The binder covers a helical stretch near the C-terminus of its target, a bacterial ribosome-associated protein of the HPF/RaiA family, along with a neighbouring strand and loop. This surface mixes hydrophobic side chains with positive charges.

Target: MKVQINTDNHVQHDESLTRHVESAVASALDRFGDQVTRVEVHVRDKNGGKTGGNDKHCMMEARLEGLPPMTASEDADSVASAVSGAARKLQRVLDHALGRLTH

Starting nanobody: QLQLVESGGGLVQAGGSMRLSCAASGTSGNIIMGWHRQAPGKQRELVARILGELTKYDDSVKGRFTISRDNTKNTVYLQMNSLKVEDTAVYYCAAERLTQVDDGLDFKTYWGQGTQVTVSS

Predicted structure:
Amino acid sequence: MKVQINTDNHVQHDESLTRHVESAVASALDRFGDQVTRVEVHVRDKNGGKTGGNDKHCMMEARLEGLPPMTASEDADSVASAVSGAARKLQRVLDHALGRLTH
Amino acid sequence: QLQLVESGGGLVQAGGSMRLSCAASGTSGNIIMGWHRQAPGKQRELVARILGELTKYDDSVKGRFTISRDNTKNTVYLQMNSLKVEDTAVYYCAAERLTQVDDGLDFKTYWGQGTQVTVSS
Repeated sequence: MKVQINTDNHVQHDESLTRHVESAVASALDRFGDQVTRVEVHVRDKNGGKTGGNDKHCMMEARLEGLPPMTASEDADSVASAVSGAARKLQRVLDHALGRLTH
Repeated sequence: QLQLVESGGGLVQAGGSMRLSCAASGTSGNIIMGWHRQAPGKQRELVARILGELTKYDDSVKGRFTISRDNTKNTVYLQMNSLKVEDTAVYYCAAERLTQVDDGLDFKTYWGQGTQVTVSS
């Protein structure tokens, strides 16, 4: 599984962010094994770096054979929470889709 | 708000064909679309589901019905061939999407109003 991380100009793309995203994606999507080939992660600051609550946005897009790009997103007060929330939602989306269409 | 509008139902003779359409409006995202049907005095039952290239059919319609989706997304079709009298039912478009509920996240099924399909012998 390849993980690609994109940030806007107001979110610092450092080693800490990379490690957190990779850990969150691995934890959420490991149960799907090799079915997930690629995850694109997009993190942005909705307020352009200005002070405000719930201003971090994370969107994730997973690629699986036979499915359209499967997406989930989360807004939160911190990048870490937005990333973790988006990953959990993506897990729920994939669990549901695979359960309804393969049984 | 997610809204589903079915069209294409009506009267058809056994052995004939009919195509149902369902337009979804008011939202987007990862939505599993499908068709269910309810005959008089029976419970609503699955006919078909689609997401991307993956499809699922009830055994009673395999080989006769085809579910498909428009490339512009949020519109699905049910092509019904070799219709039988037992296919007579109200057909409902269904959409399943992730939503926030009291105990966290859950998928909810949204239904259209239904379209009558009547197959006469």

All structures and binding outcomes here are computed, not measured. Residues are numbered sequentially along each chain, without an antibody scheme. Each mutation is made in the parent, the best nanobody so far, which changes only when a design beats it.

## E96→Y

Q: Binder E96, in CDR3, hydrogen-bonds to target H96 and forms a salt bridge with target R100. Does E96→Y bind more tightly or more loosely than the parent?

A: Far more loosely, by prediction. No reliable pose emerges, probably because tyrosine cannot supply the negative charge.

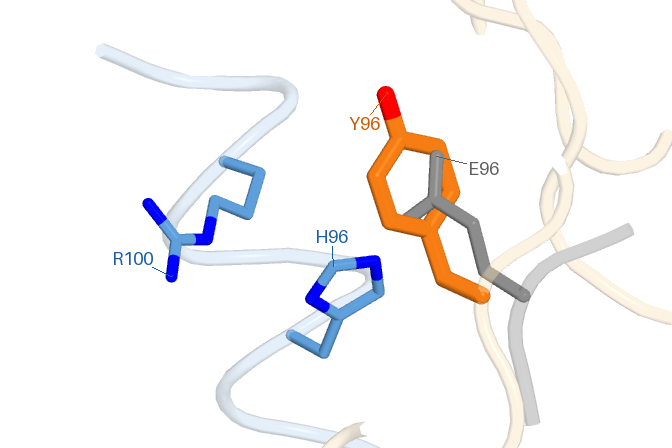
E96→Y by target H96 and R100, with the old side chain gray, the new orange and target residues blue. Only one of the repeated predictions is pictured each time, with dashes for its possible hydrogen bonds; a bond that most other predictions lack is treated as absent in the text.

## G52→F

Q: Binder G52, in CDR2, grazes target G66 and P68. Would G52→F outcompete the parent?

A: No, it is predicted to lose badly. Its placement becomes uncertain, suggesting little room for a ring beside the target loop.

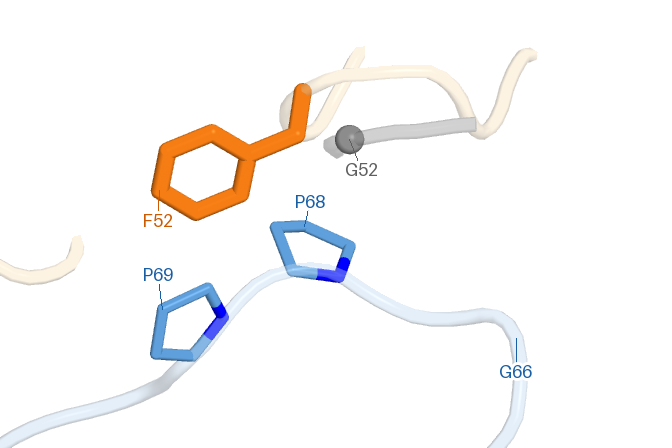
G52→F by target G66, P68 and P69.

## G52→I

Q: If we make G52→I at that same light contact, do we lose affinity?

A: Yes, predicted affinity falls steeply, again without a convincing pose. The binder loop may need glycine's small size or backbone flexibility.

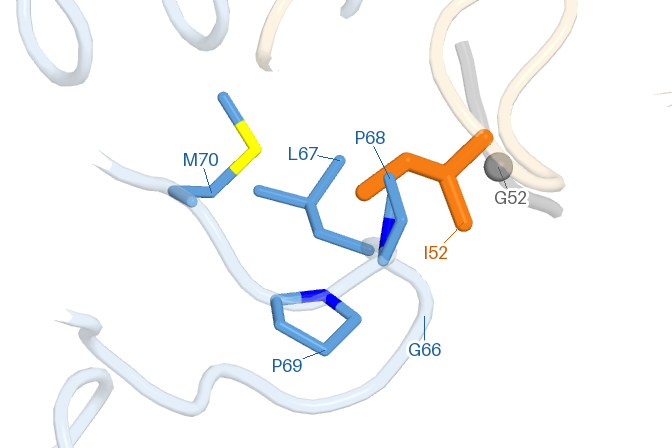
G52→I, overlaid on the parent's pose, by target G66 through M70.

## L54→Y

Q: Binder L54, in CDR2, rests against target L67 and L101. Does L54→Y favour or disfavour complex formation?

A: Neither, in the model. Tyrosine keeps both contacts, reaches target G66 and hydrogen-bonds to the target's E65 backbone, to no evident benefit.

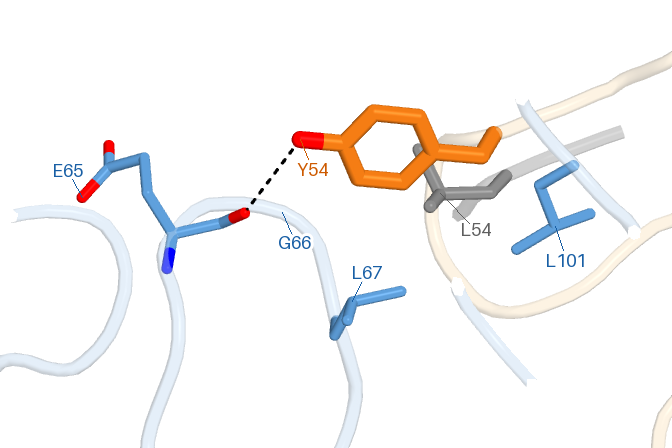
L54→Y by target E65, G66, L67 and L101.

## L105→V

Q: Binder L105, in CDR3, touches target K89, and its backbone hydrogen-bonds to target R92. What is the verdict on L105→V: tighter, looser or the same?

A: Predicted tighter, so this becomes the parent. Valine keeps the hydrogen bond and lies against R92, which binder F107 releases. The shorter side chain may fit this helix better.

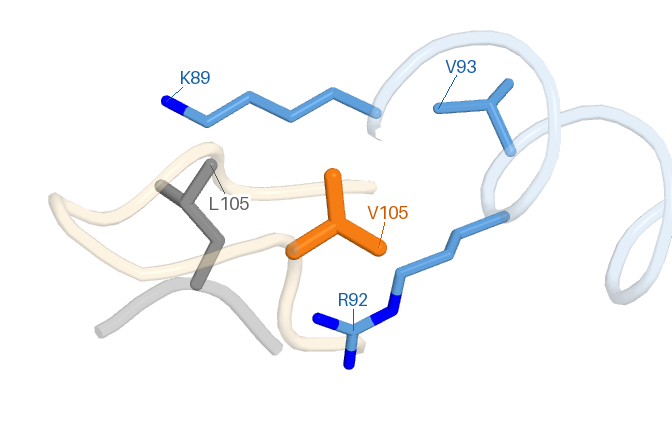
L105→V by target K89, R92 and V93, with the old binder overlaid on the new pose.

## E96→I

Q: Binder E96 still pairs with target R100. Is E96→I a tighter or looser binder than the parent?

A: Much looser, the prediction says, with no dependable pose. Like tyrosine, isoleucine removes the salt bridge, the likely cause.

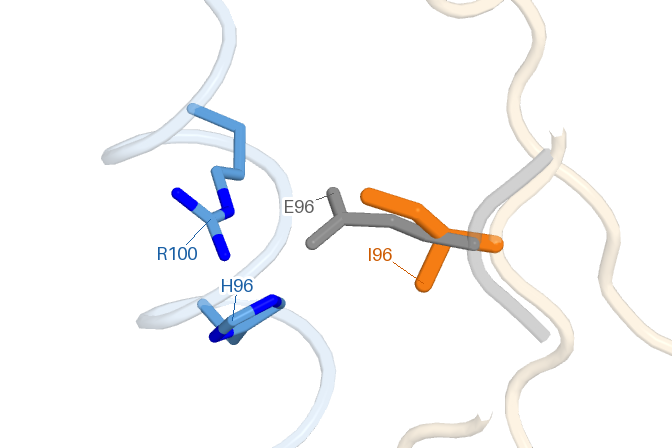
E96→I, overlaid on the parent's pose, by target H96 and R100.

## K56→E

Q: Binder K56, in CDR2, leans on target L101. Would K56→E outcompete the parent?

A: No, it is expected to lose heavily, and no clear pose forms. Negative charge may be unwelcome here, though the contacts do not show why.

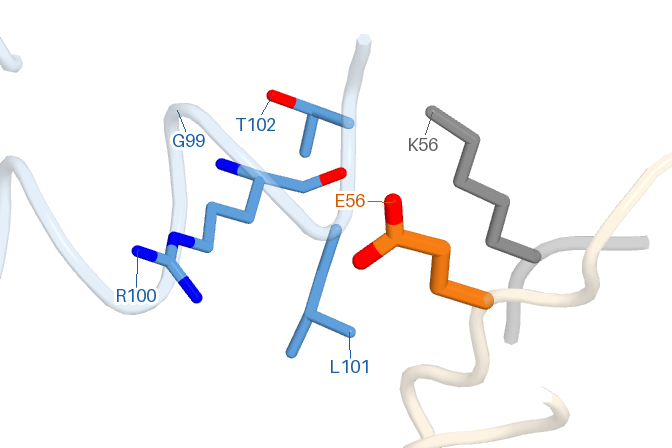
K56→E by target G99 through T102.

## K56→Y

Q: If we make K56→Y at that contact with target L101, do we lose affinity?

A: No, computed affinity holds. Tyrosine spans target L101, T102 and H103. Binder N30 shifts from target M70 and T71 to P68 and P69, and binder V105 loses its hydrogen bond, so gains and losses may cancel.

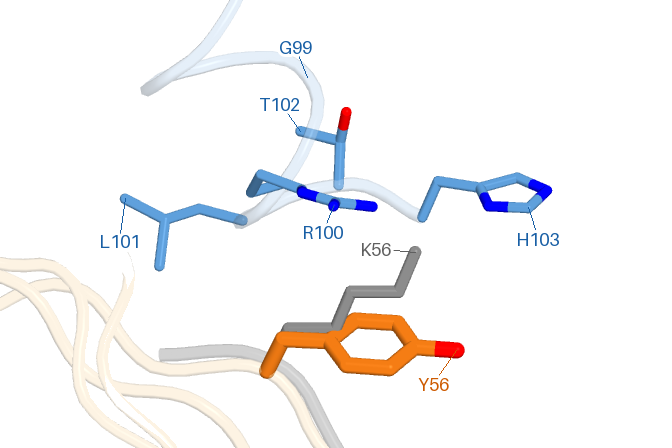
K56→Y by target G99 through H103.

## Q100→A

Q: Binder Q100, in CDR3, only brushes target S73 and K89. Is complex formation favoured or disfavoured by Q100→A?

A: Strongly favoured in the model, and the mutation carries forward. Alanine nestles against K89, binder L98 moves from target V93 to A97, and binder V105 loses its hydrogen bond. Trimming a little-used polar side chain may let CDR3 settle better.

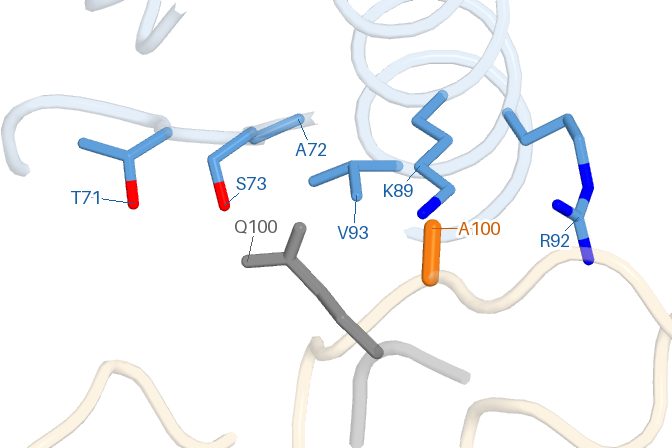
Q100→A by target S73, K89, R92 and V93.

## F107→I

Q: Binder F107, in CDR3, sits on target V93 and H96. Is binding with F107→I tighter, looser or the same?

A: Tighter, as computed, making this the new parent. Isoleucine contacts target R100 instead. A smaller hydrophobic group may suit the loop's fit along the helix.

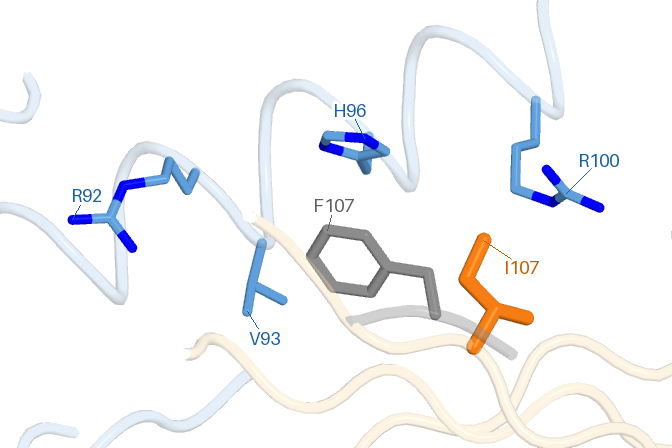
F107→I by target R92, V93, H96 and R100.

## N30→S

Q: Binder N30, in CDR1, touches target M70 and V93 and hydrogen-bonds to the target's T71 backbone. Is N30→S tighter or looser than the parent?

A: Predicted far looser. Serine keeps the hydrogen bond and M70 but misses V93, perhaps leaving a gap between the target's strand and helix.

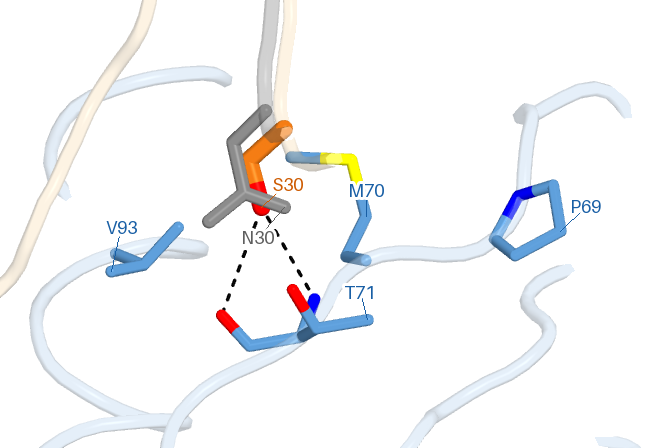
N30→S by target P69, M70, T71 and V93.

## G104→S

Q: Binder G104, in CDR3, skims target R92. Would G104→S outcompete the parent?

A: Plausibly not; they are modelled as evenly matched. Serine also skims R92, and binder V101 loses its hydrogen bond there. Binder D102 loses a salt bridge to target K89 but escapes the like charge of target E74, which may compensate.

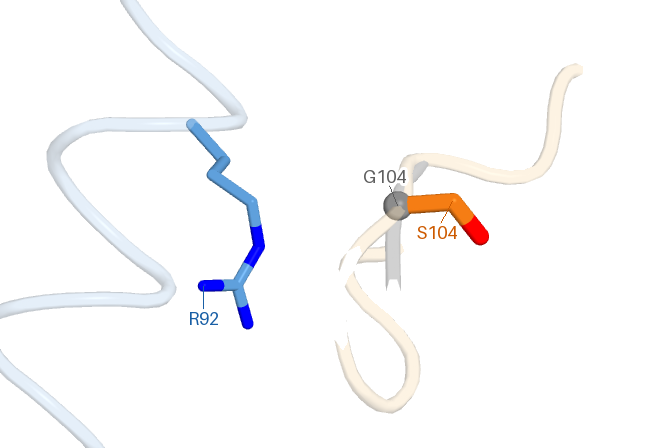
G104→S by target R92.

## V101→A

Q: Binder V101, in CDR3, hydrogen-bonds through its backbone to target R92. Does V101→A cost affinity?

A: No, predicted affinity is kept. So is the bond, which presumably needs little from the side chain.

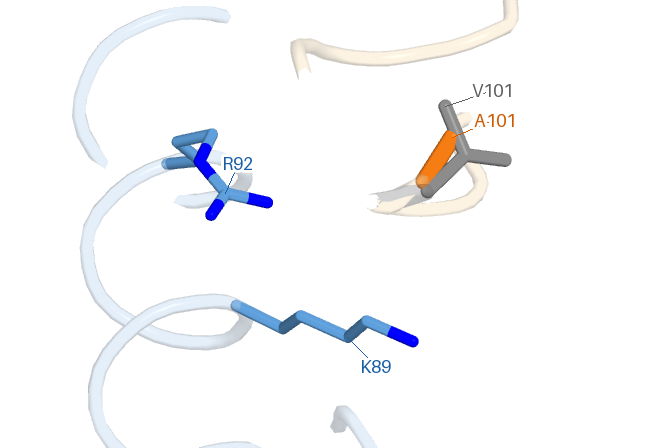
V101→A by target K89 and R92.

## L98→F

Q: Binder L98, in CDR3, meets target H96 and A97. Does L98→F favour or disfavour the complex?

A: Neither appreciably, by prediction. The ring adds target M70 and V93, and binder L51 gains A97. However, binder N30, I32 and I107 lose target V93, A97 and R100 respectively, suggesting that packing is merely redistributed.

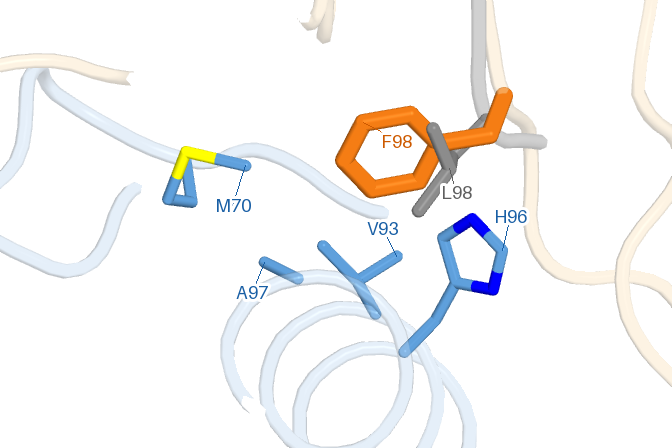
L98→F by target M70, V93, H96 and A97.

## L54→Y in the current parent

Q: Binder L54 still rests on target L67 and L101. What is the verdict on L54→Y now: tighter, looser or the same?

A: About the same, as modelled. Tyrosine adds target G66, L98 and T102, plus a hydrogen bond to target Q35. The contacts it shares with leucine may be the ones that matter.

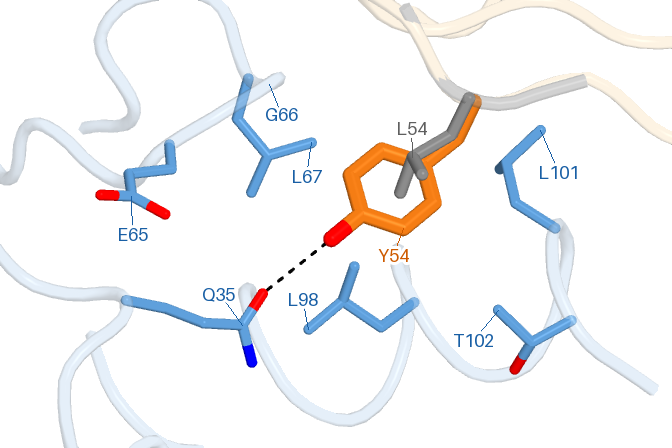
L54→Y by target Q35, G66, L67, L98, L101 and T102.

## K56→Y in the current parent

Q: Binder K56 now touches target L101 and H103. Is K56→Y tighter or looser than this parent?

A: Neither; predicted affinity roughly matches. Tyrosine adds target T102 and a hydrogen bond to the H103 backbone. Lysine's long chain may already pack well enough.

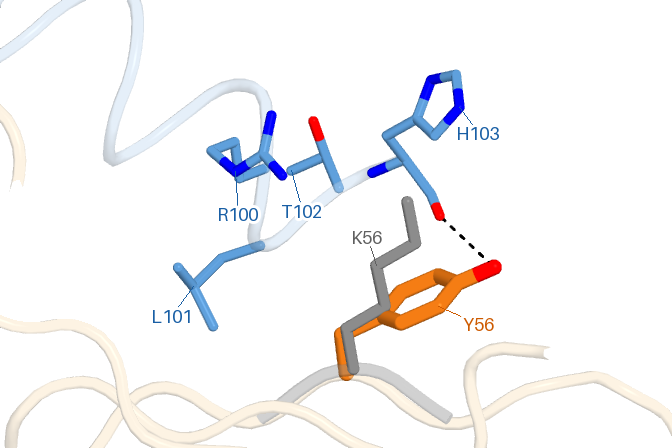
K56→Y by target R100 through H103.

## I32→V

Q: Binder I32, in CDR1, contacts target A97, R100 and L101. Would I32→V outcompete the parent?

A: Probably not; the predictions are about level. Valine scarcely reaches L101, and binder I107 leaves R100. The contacts do not explain why this costs so little.

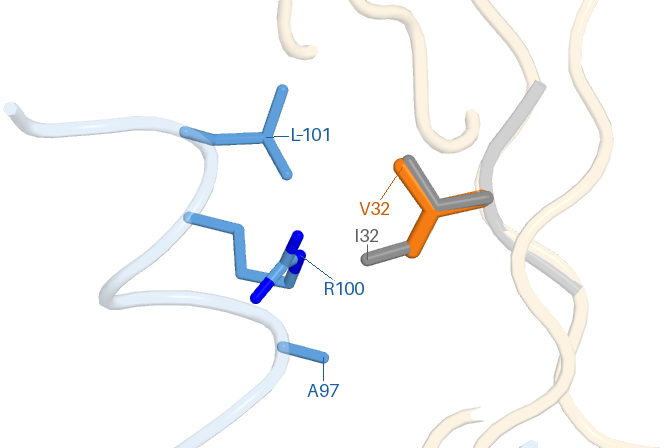
I32→V by target A97, R100 and L101.

## E96→Y in the current parent

Q: Binder E96 retains its salt bridge to target R100. If we make E96→Y here, do we lose affinity?

A: Yes, computed affinity drops sharply. Tyrosine finds no stable contact, and binder L51 loses target M70. The missing charge is again the likely reason.

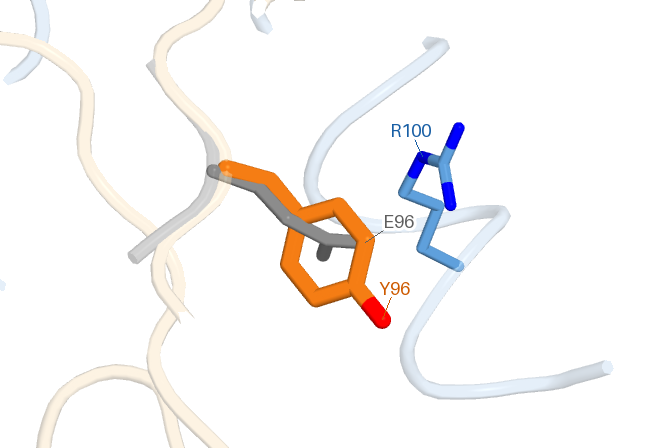
E96→Y by target R100.

## What this target wants

The best design combines L105→V, Q100→A and F107→I, and is predicted to bind far better than the starting nanobody.

Final sequence: QLQLVESGGGLVQAGGSMRLSCAASGTSGNIIMGWHRQAPGKQRELVARILGELTKYDDSVKGRFTISRDNTKNTVYLQMNSLKVEDTAVYYCAAERLTAVDDGVDIKTYWGQGTQVTVSS

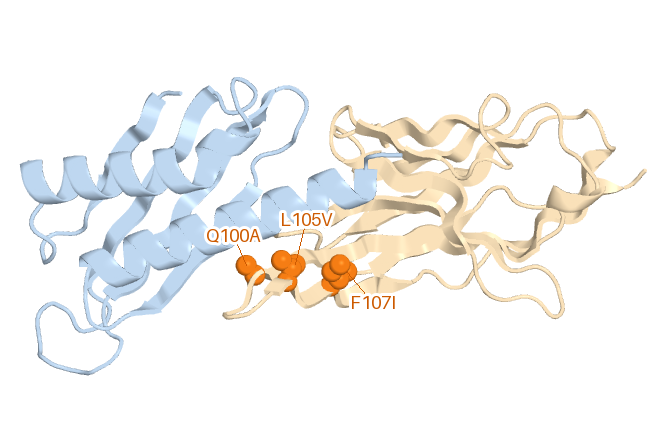
The final complex, with the target pale blue, the binder pale orange and the mutated side chains as orange spheres.

The predictions favour a binder with glutamate at 96 to pair with target R100, asparagine at 30 to span strand and helix, and glycine at 52 beside the target loop. Binder L51 and L54 cover the hydrophobic patch around target L67 and L101, with tyrosine about as good at 54. Binder position 56 accepts lysine or tyrosine.

Along the helix, they favour smaller nonpolar CDR3 side chains: alanine at 100, valine at 105 and isoleucine at 107. They argue against losing the charge at 96, adding bulk at 52, shortening 30 to serine or placing glutamate at 56. Extra aromatic contacts at binder positions 54, 56 and 98 are tolerated but bring no clear predicted gain.